The target is a putative PIN family toxin component of a toxin-antitoxin system from Mucilaginibacter.

Target sequence: MTIVLDCNIWLSLAISRQTNFLYQLQKSGINVATCQDLFEELSNVLSRSKFKKYFSDVDIKNLLDIYNLITNTYHISKIERVVSDKKDNYLFALSKMAKADYFITGDKLLLQVNKYELTLMVTLSDFKKIVAANF

Starting nanobody, numbered sequentially along the chain: QVQLVQSGGGLVQAGGSLRLSCAASVRLDSFFLIGWYRQAPGKQRELVADIALGGNIYYADSGKGRFTISRDNAKNTVYLQMNRLKPEDTAVYYCHAVLRDNYNREAWGQGTQVTVSS

Predicted structure:
Amino acid sequence: MTIVLDCNIWLSLAISRQTNFLYQLQKSGINVATCQDLFEELSNVLSRSKFKKYFSDVDIKNLLDIYNLITNTYHISKIERVVSDKKDNYLFALSKMAKADYFITGDKLLLQVNKYELTLMVTLSDFKKIVAANF
Amino acid sequence: QVQLVQSGGGLVQAGGSLRLSCAASVRLDSFFLIGWYRQAPGKQRELVADIALGGNIYYADSGKGRFTISRDNAKNTVYLQMNRLKPEDTAVYYCHAVLRDNYNREAWGQGTQVTVSS
């Protein structure tokens, strides 16, 4: 099973202290696809003062250690327009490149896409149910 | 379009207490952050306190130990209890939220005046 986690899902798990779910993904043998654009977006978001105040240096190091442990990096050469906002289209390119089964997001506009190539758009809540049922 | 509707505020003598309320048009778990900023005349808007997704709380030094932020998820409402008020707490108080969308869009309440007389 291959998945893509939207940047807001990484932030949601980190700020709500639910990063043990990320270890469950690794234990289950789930491939978590990522790319440089996603890493840069996550790094930028975590550095913003409004969020950074909730993370110690140890919290950031631990999150980056989990990220590096569980993810596989893909190189994205072609970004098709799937949605109007350029910021999100690299995630669809990543999903296609990695042949992802699921793209996990909380963004309603991205969820309305429903399916892109072989990839299903799901909420974190629905994805947790999928993991529980199969592993 | 998320709306944040504020209530509370007003005039109080130094040492008094006020409770501010902020009702959101959506569930509070729609936000990464929700809380309170304030702006005194001639000063920049500053954070007072907020609550993060998952329930962790941050207090700025100016109100730490005197102010308590809380929430009622059933009413989609956030509160700021302000005790032992000082004239220096005189400001317009703004409810503020950061949405869980990919843009981290911000929403602001209309503002409520708090005036602390000596």
């Amino acid at each position: 099973m291959t998945i893509v986690l939207d940047c807001n899902i990484w932030l949601s798990l980190a700020i709500s202290r639910q990063t043990n779910f990320l270890y469950q993904l690794q234990k289950s043998g789930i491939n978590v696809a990522t790319c440089q654009d996603l890493f840069e977006e996550l790094s930028n978001v975590l550095s913003r003062s409004k969020f950074k105040k909730y993370f110690s240096d140890v919290d950031i190091k631990n999150l980056l250690d989990i990220y590096n442990l569980i993810t596989n990096t893909y190189h994205i050469s072609k970004i098709e327009r799937v949605v109007s906002d350029k910021k999100d289209n690299y995630l669809f390119a990543l999903s296609k490149m990695a042949k992802a089964d699921y793209f996990i997001t909380g963004d309603k506009l991205l969820l309305q896409v429903n399916k892109y190539e072989l990839t299903l758009m799901v909420t974190l809540s629905d994805f947790k149910k999928i993991v529980a049922a199969n592993f | 379009q998320v709306q944040l509707v504020q209530s509370g505020g007003g005039l109080v003598q130094a040492g008094g207490s006020l409770r501010l309320s902020c009702a959101a048009s959506v569930r509070l778990d729609s936000f990464f952050l929700i809380g309170w900023y304030r702006q005194a005349p001639g000063k920049q808007r500053e954070l007072v306190a907020d609550i993060a997704l998952g329930g962790n709380i941050y207090y700025a030094d100016s109100g730490k130990g005197r102010f308590t932020i809380s929430r009622d998820n059933a009413k989609n409402t956030v509160y700021l209890q302000m005790n032992r008020l000082k004239p220096e707490d005189t400001a317009v108080y703004y409810c503020h939220a950061v949405l869980r969308d990919n843009y981290n869009r911000e929403a602001w309440g209309q503002g409520t005046q708090v005036t602390v007389s000596s």

Every structure and effect on binding described here comes from computed models of the complex, and none is measured.

Problem: The binder's F32, in CDR1, rests against the target's N8, L11, S12 and F51. What does F32L do?

Solution: The modelled interface is essentially unchanged, so the starting design stays. Leucine keeps the target's L11, S12 and F51 but loses N8, suggesting that a fairly large aliphatic group can stand in for the ring.

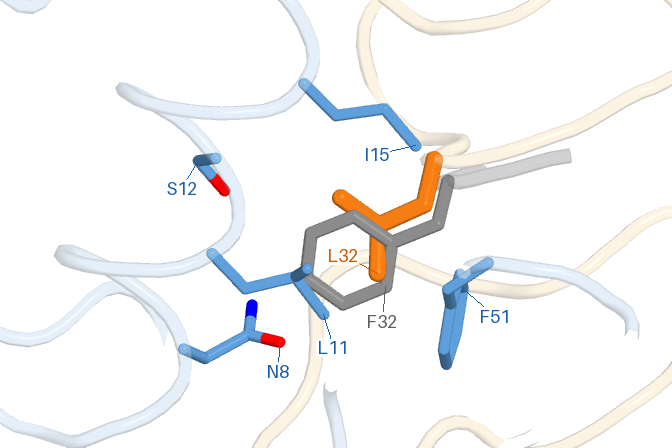
F32L beside the target's N8, L11, S12 and F51, with the old side chain gray, the new one orange and target residues blue. Here and below, any dashes link polar atoms that lie close in one sampled model; a bond that most other predictions lack is treated as absent in the text.

Problem: In CDR3, the binder's N104 hydrogen-bonds to the target's R48 and touches its F51. How does N104W fare?

Solution: The modelled interface improves, and N104W is carried forward. Tryptophan lies against the target's C7, N8, L11, V45, R48 and F51, while the binder's Y103 gains a hydrogen bond to target D88. Covering this largely nonpolar patch probably outweighs the lost bond to R48.

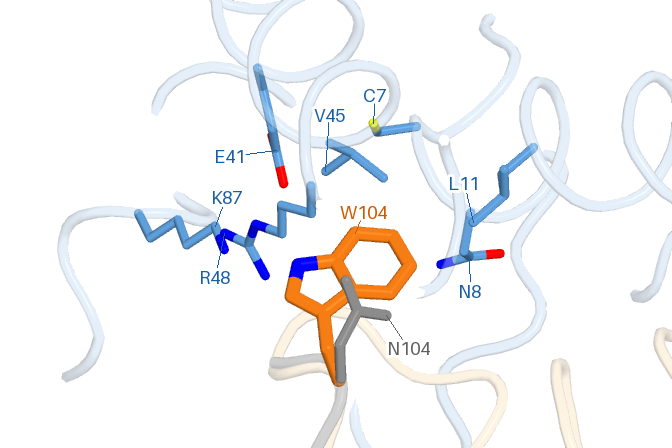
N104W with the target's C7, N8, L11, V45 and R48.

Problem: The binder's D101, also in CDR3, only grazes the target's N8 and D107. What follows from D101E?

Solution: This substitution is predicted to boost binding and joins N104W in the best design so far. The backbone of E101 hydrogen-bonds to target N8, although its charge sits near the like-charged D107. The loop also rearranges: binder N102 now bonds to target N8 and D107, and binder Y103 takes over from W104 against target V45, R48 and F51. The benefit may come from this new arrangement more than from the acid itself.

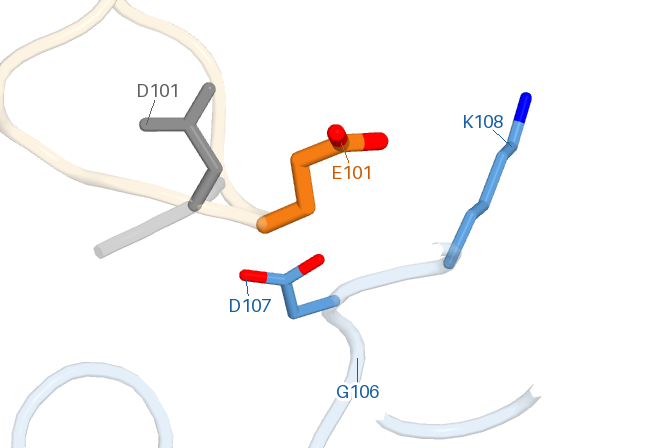
D101E near the target's G106, D107 and K108.

Problem: With the binder's N102 hydrogen-bonded to the target's N8 and D107, what happens in the N102H mutant?

Solution: Predicted binding holds level, and asparagine stays. Histidine loses the bond to N8 but keeps the one to D107 and leans against that residue, which may compensate.

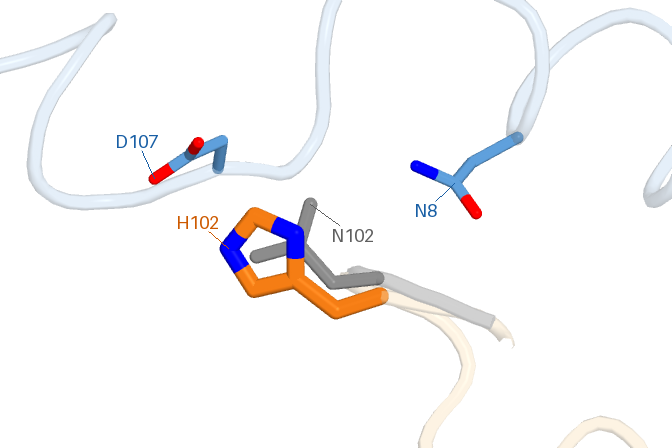
N102H with the target's N8 and D107.

Problem: The binder's Y103 lies against the target's E41, V45, R48 and F51, hydrogen-bonding to E41 and, through its backbone, to N8. What is the effect of Y103H?

Solution: The modelled interface deteriorates, so tyrosine is kept. Histidine bonds to the target's D85 and D88 instead, and the binder's E101 loses its backbone bond to target N8. The smaller, more polar ring seems less suited to the patch around V45 and F51.

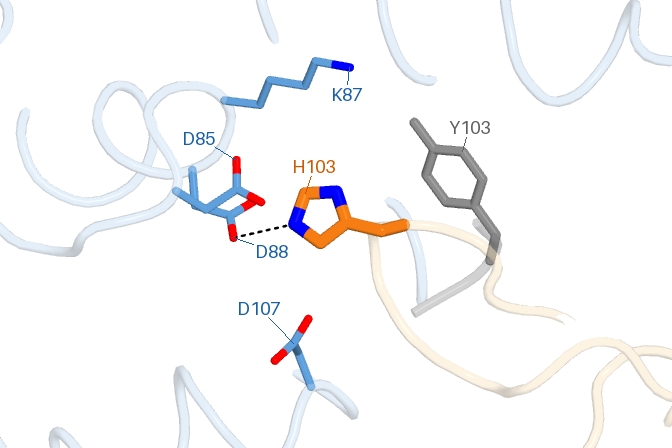
Y103H with the target's D85, K87, D88 and D107, the old binder laid onto the new pose.

Problem: In CDR1, the binder's L33 nestles against the target's K50, F51 and Y54. How does L33I compare?

Solution: There is no appreciable change in predicted binding, and leucine remains. Isoleucine meets the same residues, as might be expected from its similar size and nonpolar character.

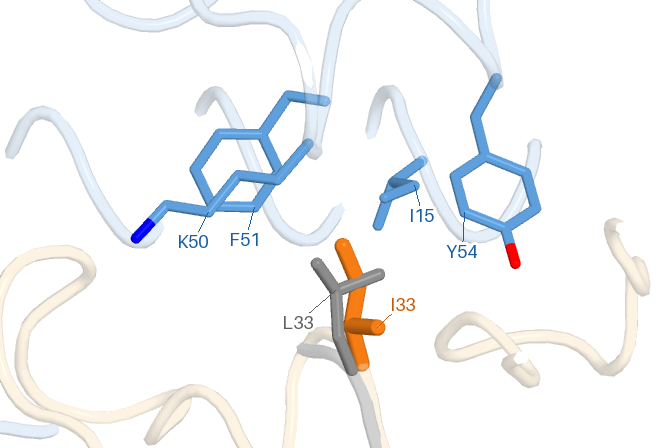
L33I with the target's K50, F51 and Y54.

Problem: The binder's F32 still touches the target's N8, L11, S12 and F51. What does adding a hydroxyl through F32Y do?

Solution: Predicted binding falls sharply, and the mutant is set aside. No reliable pose emerges to show why, but the site may lack room or a partner for the hydroxyl.

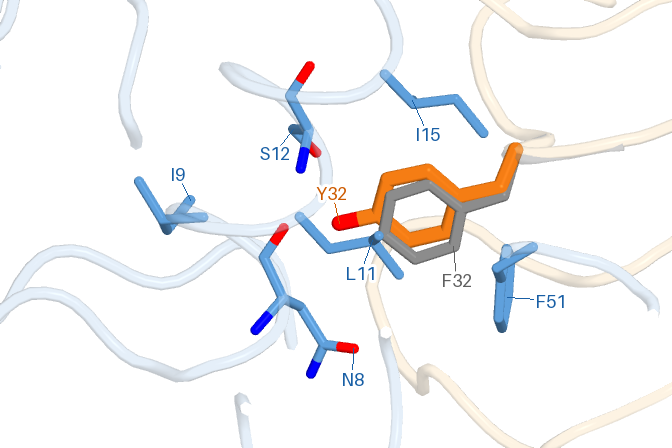
F32Y with the target's N8, L11, S12 and F51, the mutant laid onto the earlier design's pose.

Problem: What if the binder's L33, in contact with the target's K50, F51 and Y54, undergoes L33P?

Solution: The modelled interface deteriorates severely, leaving no dependable placement, so L33 stays. Unlike leucine and isoleucine, proline restricts the backbone and lacks an amide hydrogen, which could distort CDR1.

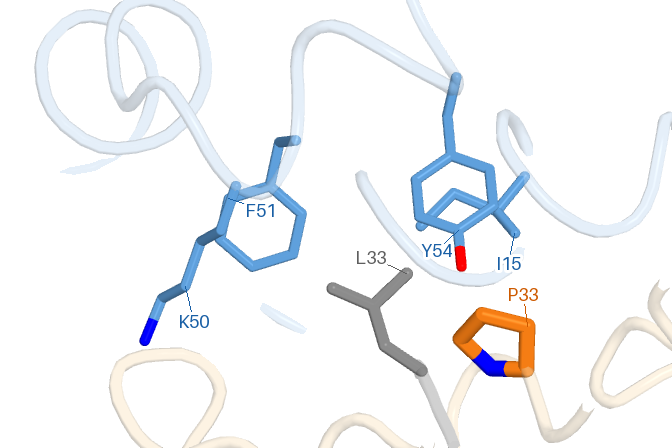
L33P with the target's K50, F51 and Y54.

Problem: F32T puts threonine where the binder's ring meets the target's N8, L11, S12 and F51. How does this mutant do?

Solution: It is predicted to diminish binding greatly and is dropped. The complex cannot be modelled with confidence; threonine is probably too short and polar to cover L11 and F51 as phenylalanine and leucine do.

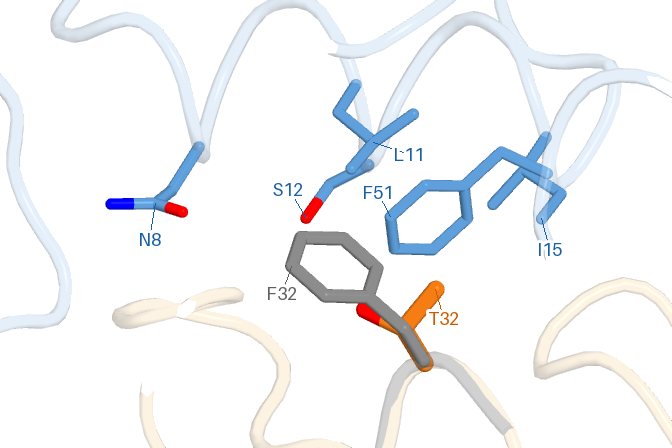
F32T with the target's N8, L11, S12 and F51, the mutant laid onto the earlier design's pose.

Problem: In the best design so far, the binder's W104 only brushes the target's N8, E41, D85 and D88. What comes of W104L?

Solution: The modelled interface is about as good as before, and tryptophan is retained. Leucine touches target K87. With binder Y103 now covering the nonpolar patch, a large ring at position 104 appears to matter less than it once did.

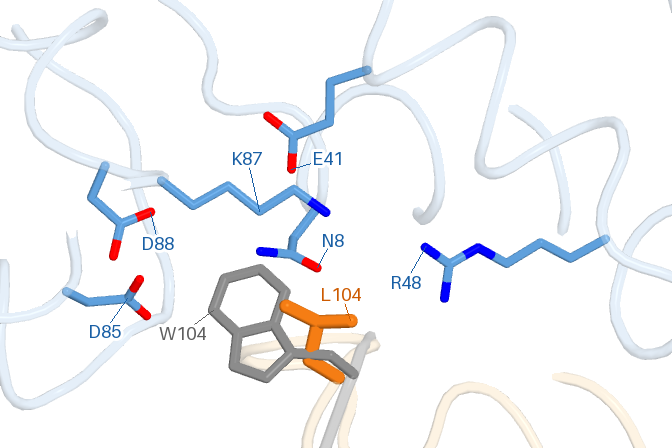
W104L with the target's N8, E41, D85, K87 and D88.

Problem: The binder's Y103 contacts the target's N8, E41, V45, R48 and F51. What does Y103E bring?

Solution: A steep loss of binding is predicted, with no trustworthy pose, and Y103 stays. Glutamate could in principle pair with target R48, but it would remove the ring and likely put negative charge beside target E41.

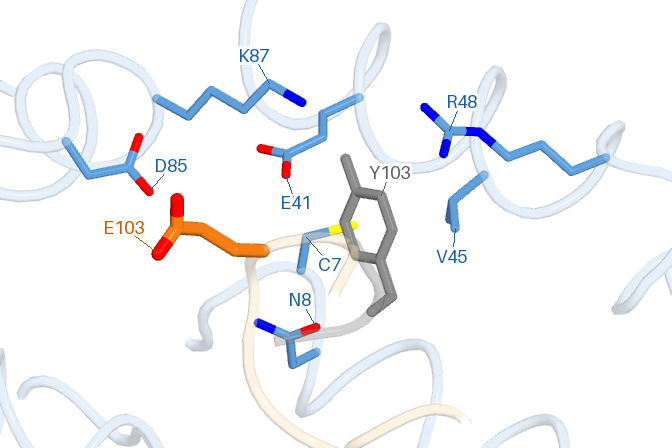
Y103E with the target's E41, V45 and R48, the mutant laid onto the earlier design's pose.

Problem: Y103S keeps a hydroxyl but removes the binder's ring from the target's E41, V45, R48 and F51. What is the result?

Solution: The substitution is predicted to diminish binding and is not adopted. Serine makes no lasting contact with the target, and binder E101 again loses its backbone bond to target N8. The tyrosine may therefore both cover the patch and position its neighbors.

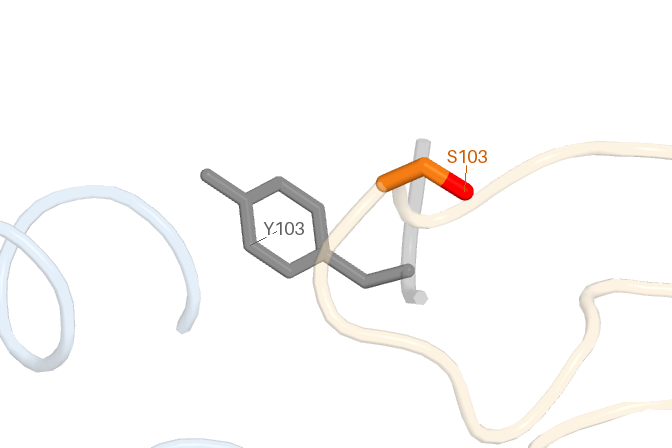
Y103S, the old binder laid onto the new pose, with no target residue close enough to be drawn.

Problem: In CDR3, the binder's R100 hydrogen-bonds to the target's S12. How does R100L affect the complex?

Solution: Predicted binding is much the same, and arginine remains. Leucine only skims the target's N8 and S12, so the lost hydrogen bond apparently contributes little.

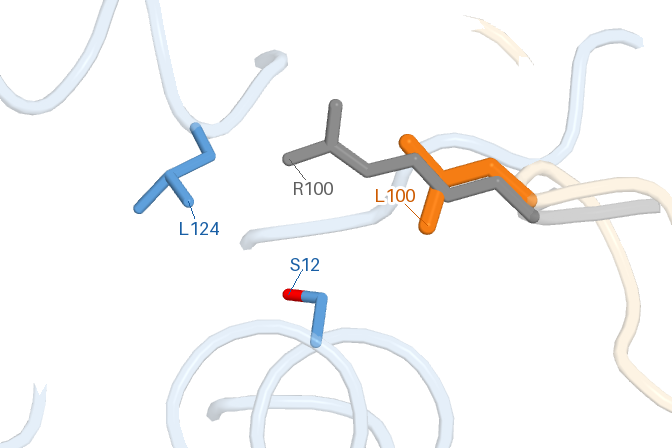
R100L with the target's S12 and L124.

Problem: What happens when F32A leaves a methyl group in place of the binder's ring against the target's N8, L11, S12 and F51?

Solution: The modelled interface deteriorates drastically, with no convincing pose, and F32 is kept. Alanine is nonpolar but presumably too small, consistent with a site that needs bulk without a polar group.

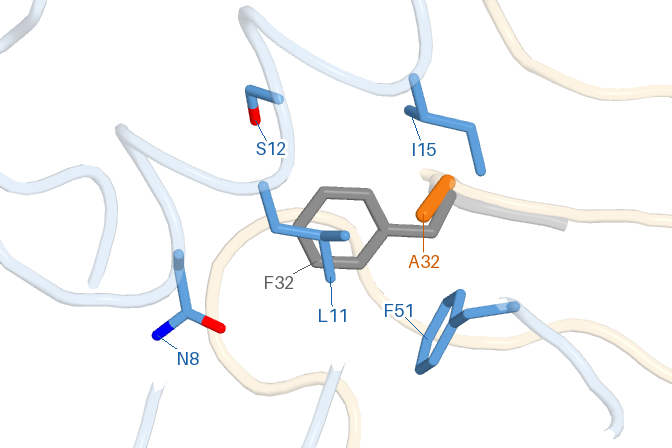
F32A with the target's N8, L11, S12 and F51, the mutant laid onto the earlier design's pose.

Problem: Y103G removes the binder side chain that meets the target's E41, V45, R48 and F51. How does the mutant fare?

Solution: Binding is predicted to drop heavily, and tyrosine stays. No pose can be trusted, but glycine probably loosens the loop as well as losing the ring, which could explain a larger loss than with serine.

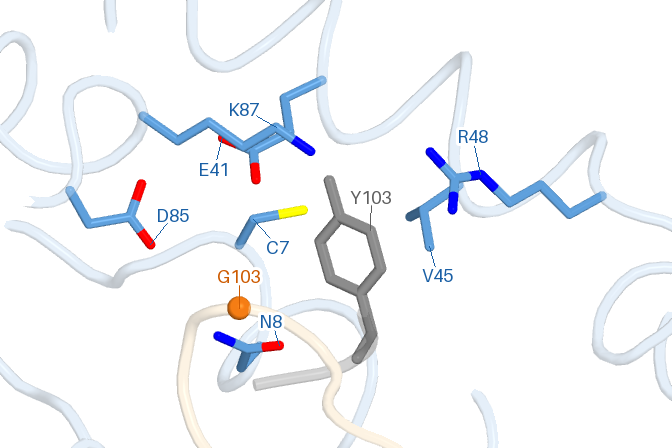
Y103G with the target's E41, V45 and R48, the mutant laid onto the earlier design's pose.

Problem: In CDR2, the binder's D50 forms a salt bridge with the target's K53, and touches and hydrogen-bonds to its Y54. What does D50W do?

Solution: It is predicted to diminish binding severely and is discarded. The models settle on no reliable complex. Tryptophan cannot form the salt bridge and may also crowd the site, and this mutant does not separate the two effects.

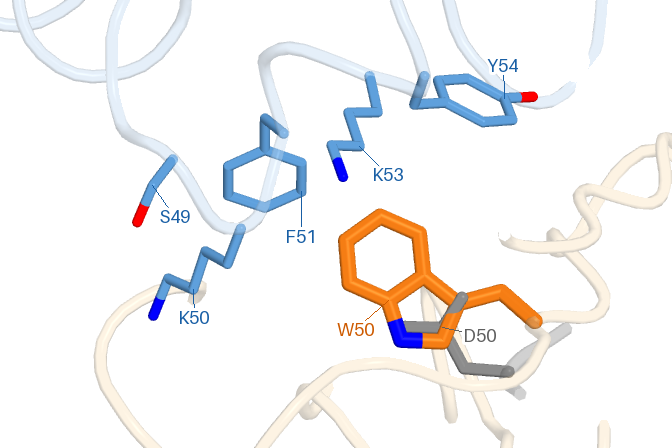
D50W with the target's K50, F51, K53 and Y54.

The best design overall carries D101E and N104W. Its interface is modelled with confidence, and its predicted binding is far better than that of the starting nanobody.

Final sequence: QVQLVQSGGGLVQAGGSLRLSCAASVRLDSFFLIGWYRQAPGKQRELVADIALGGNIYYADSGKGRFTISRDNAKNTVYLQMNRLKPEDTAVYYCHAVLRENYWREAWGQGTQVTVSS

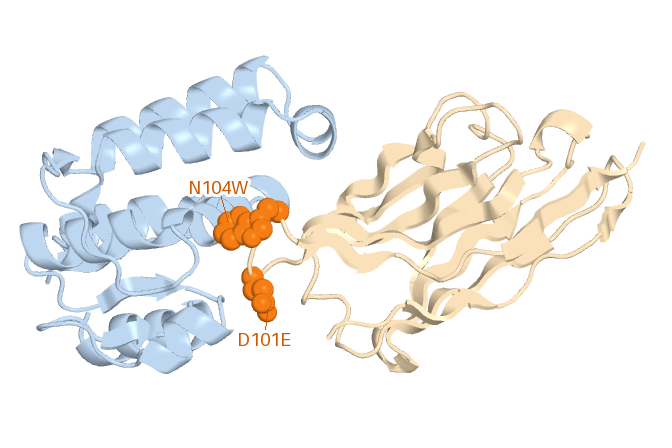
The final complex, with the target pale blue, the binder pale orange and the side chains that differ from the start as orange spheres.

The predictions favor a binder that covers the nonpolar surface on both sides of the target's F51. Binder position 32 wants a sizeable nonpolar side chain, phenylalanine or leucine, against target L11 and F51. Position 33 takes leucine or isoleucine against target K50, F51 and Y54. Position 103 does best with tyrosine, which covers target V45, R48 and F51 while bonding to E41.

Around this core, the models favor aspartate over tryptophan at binder position 50, facing target K53 and Y54, and glutamate over aspartate at 101. Position 102 accepts asparagine or histidine to bond with target D107. Positions 100 and 104 tolerate leucine once the loop has rearranged. The choices to avoid are small or hydroxyl-bearing residues at 32, proline at 33, tryptophan at 50, and smaller or acidic replacements for the tyrosine at 103.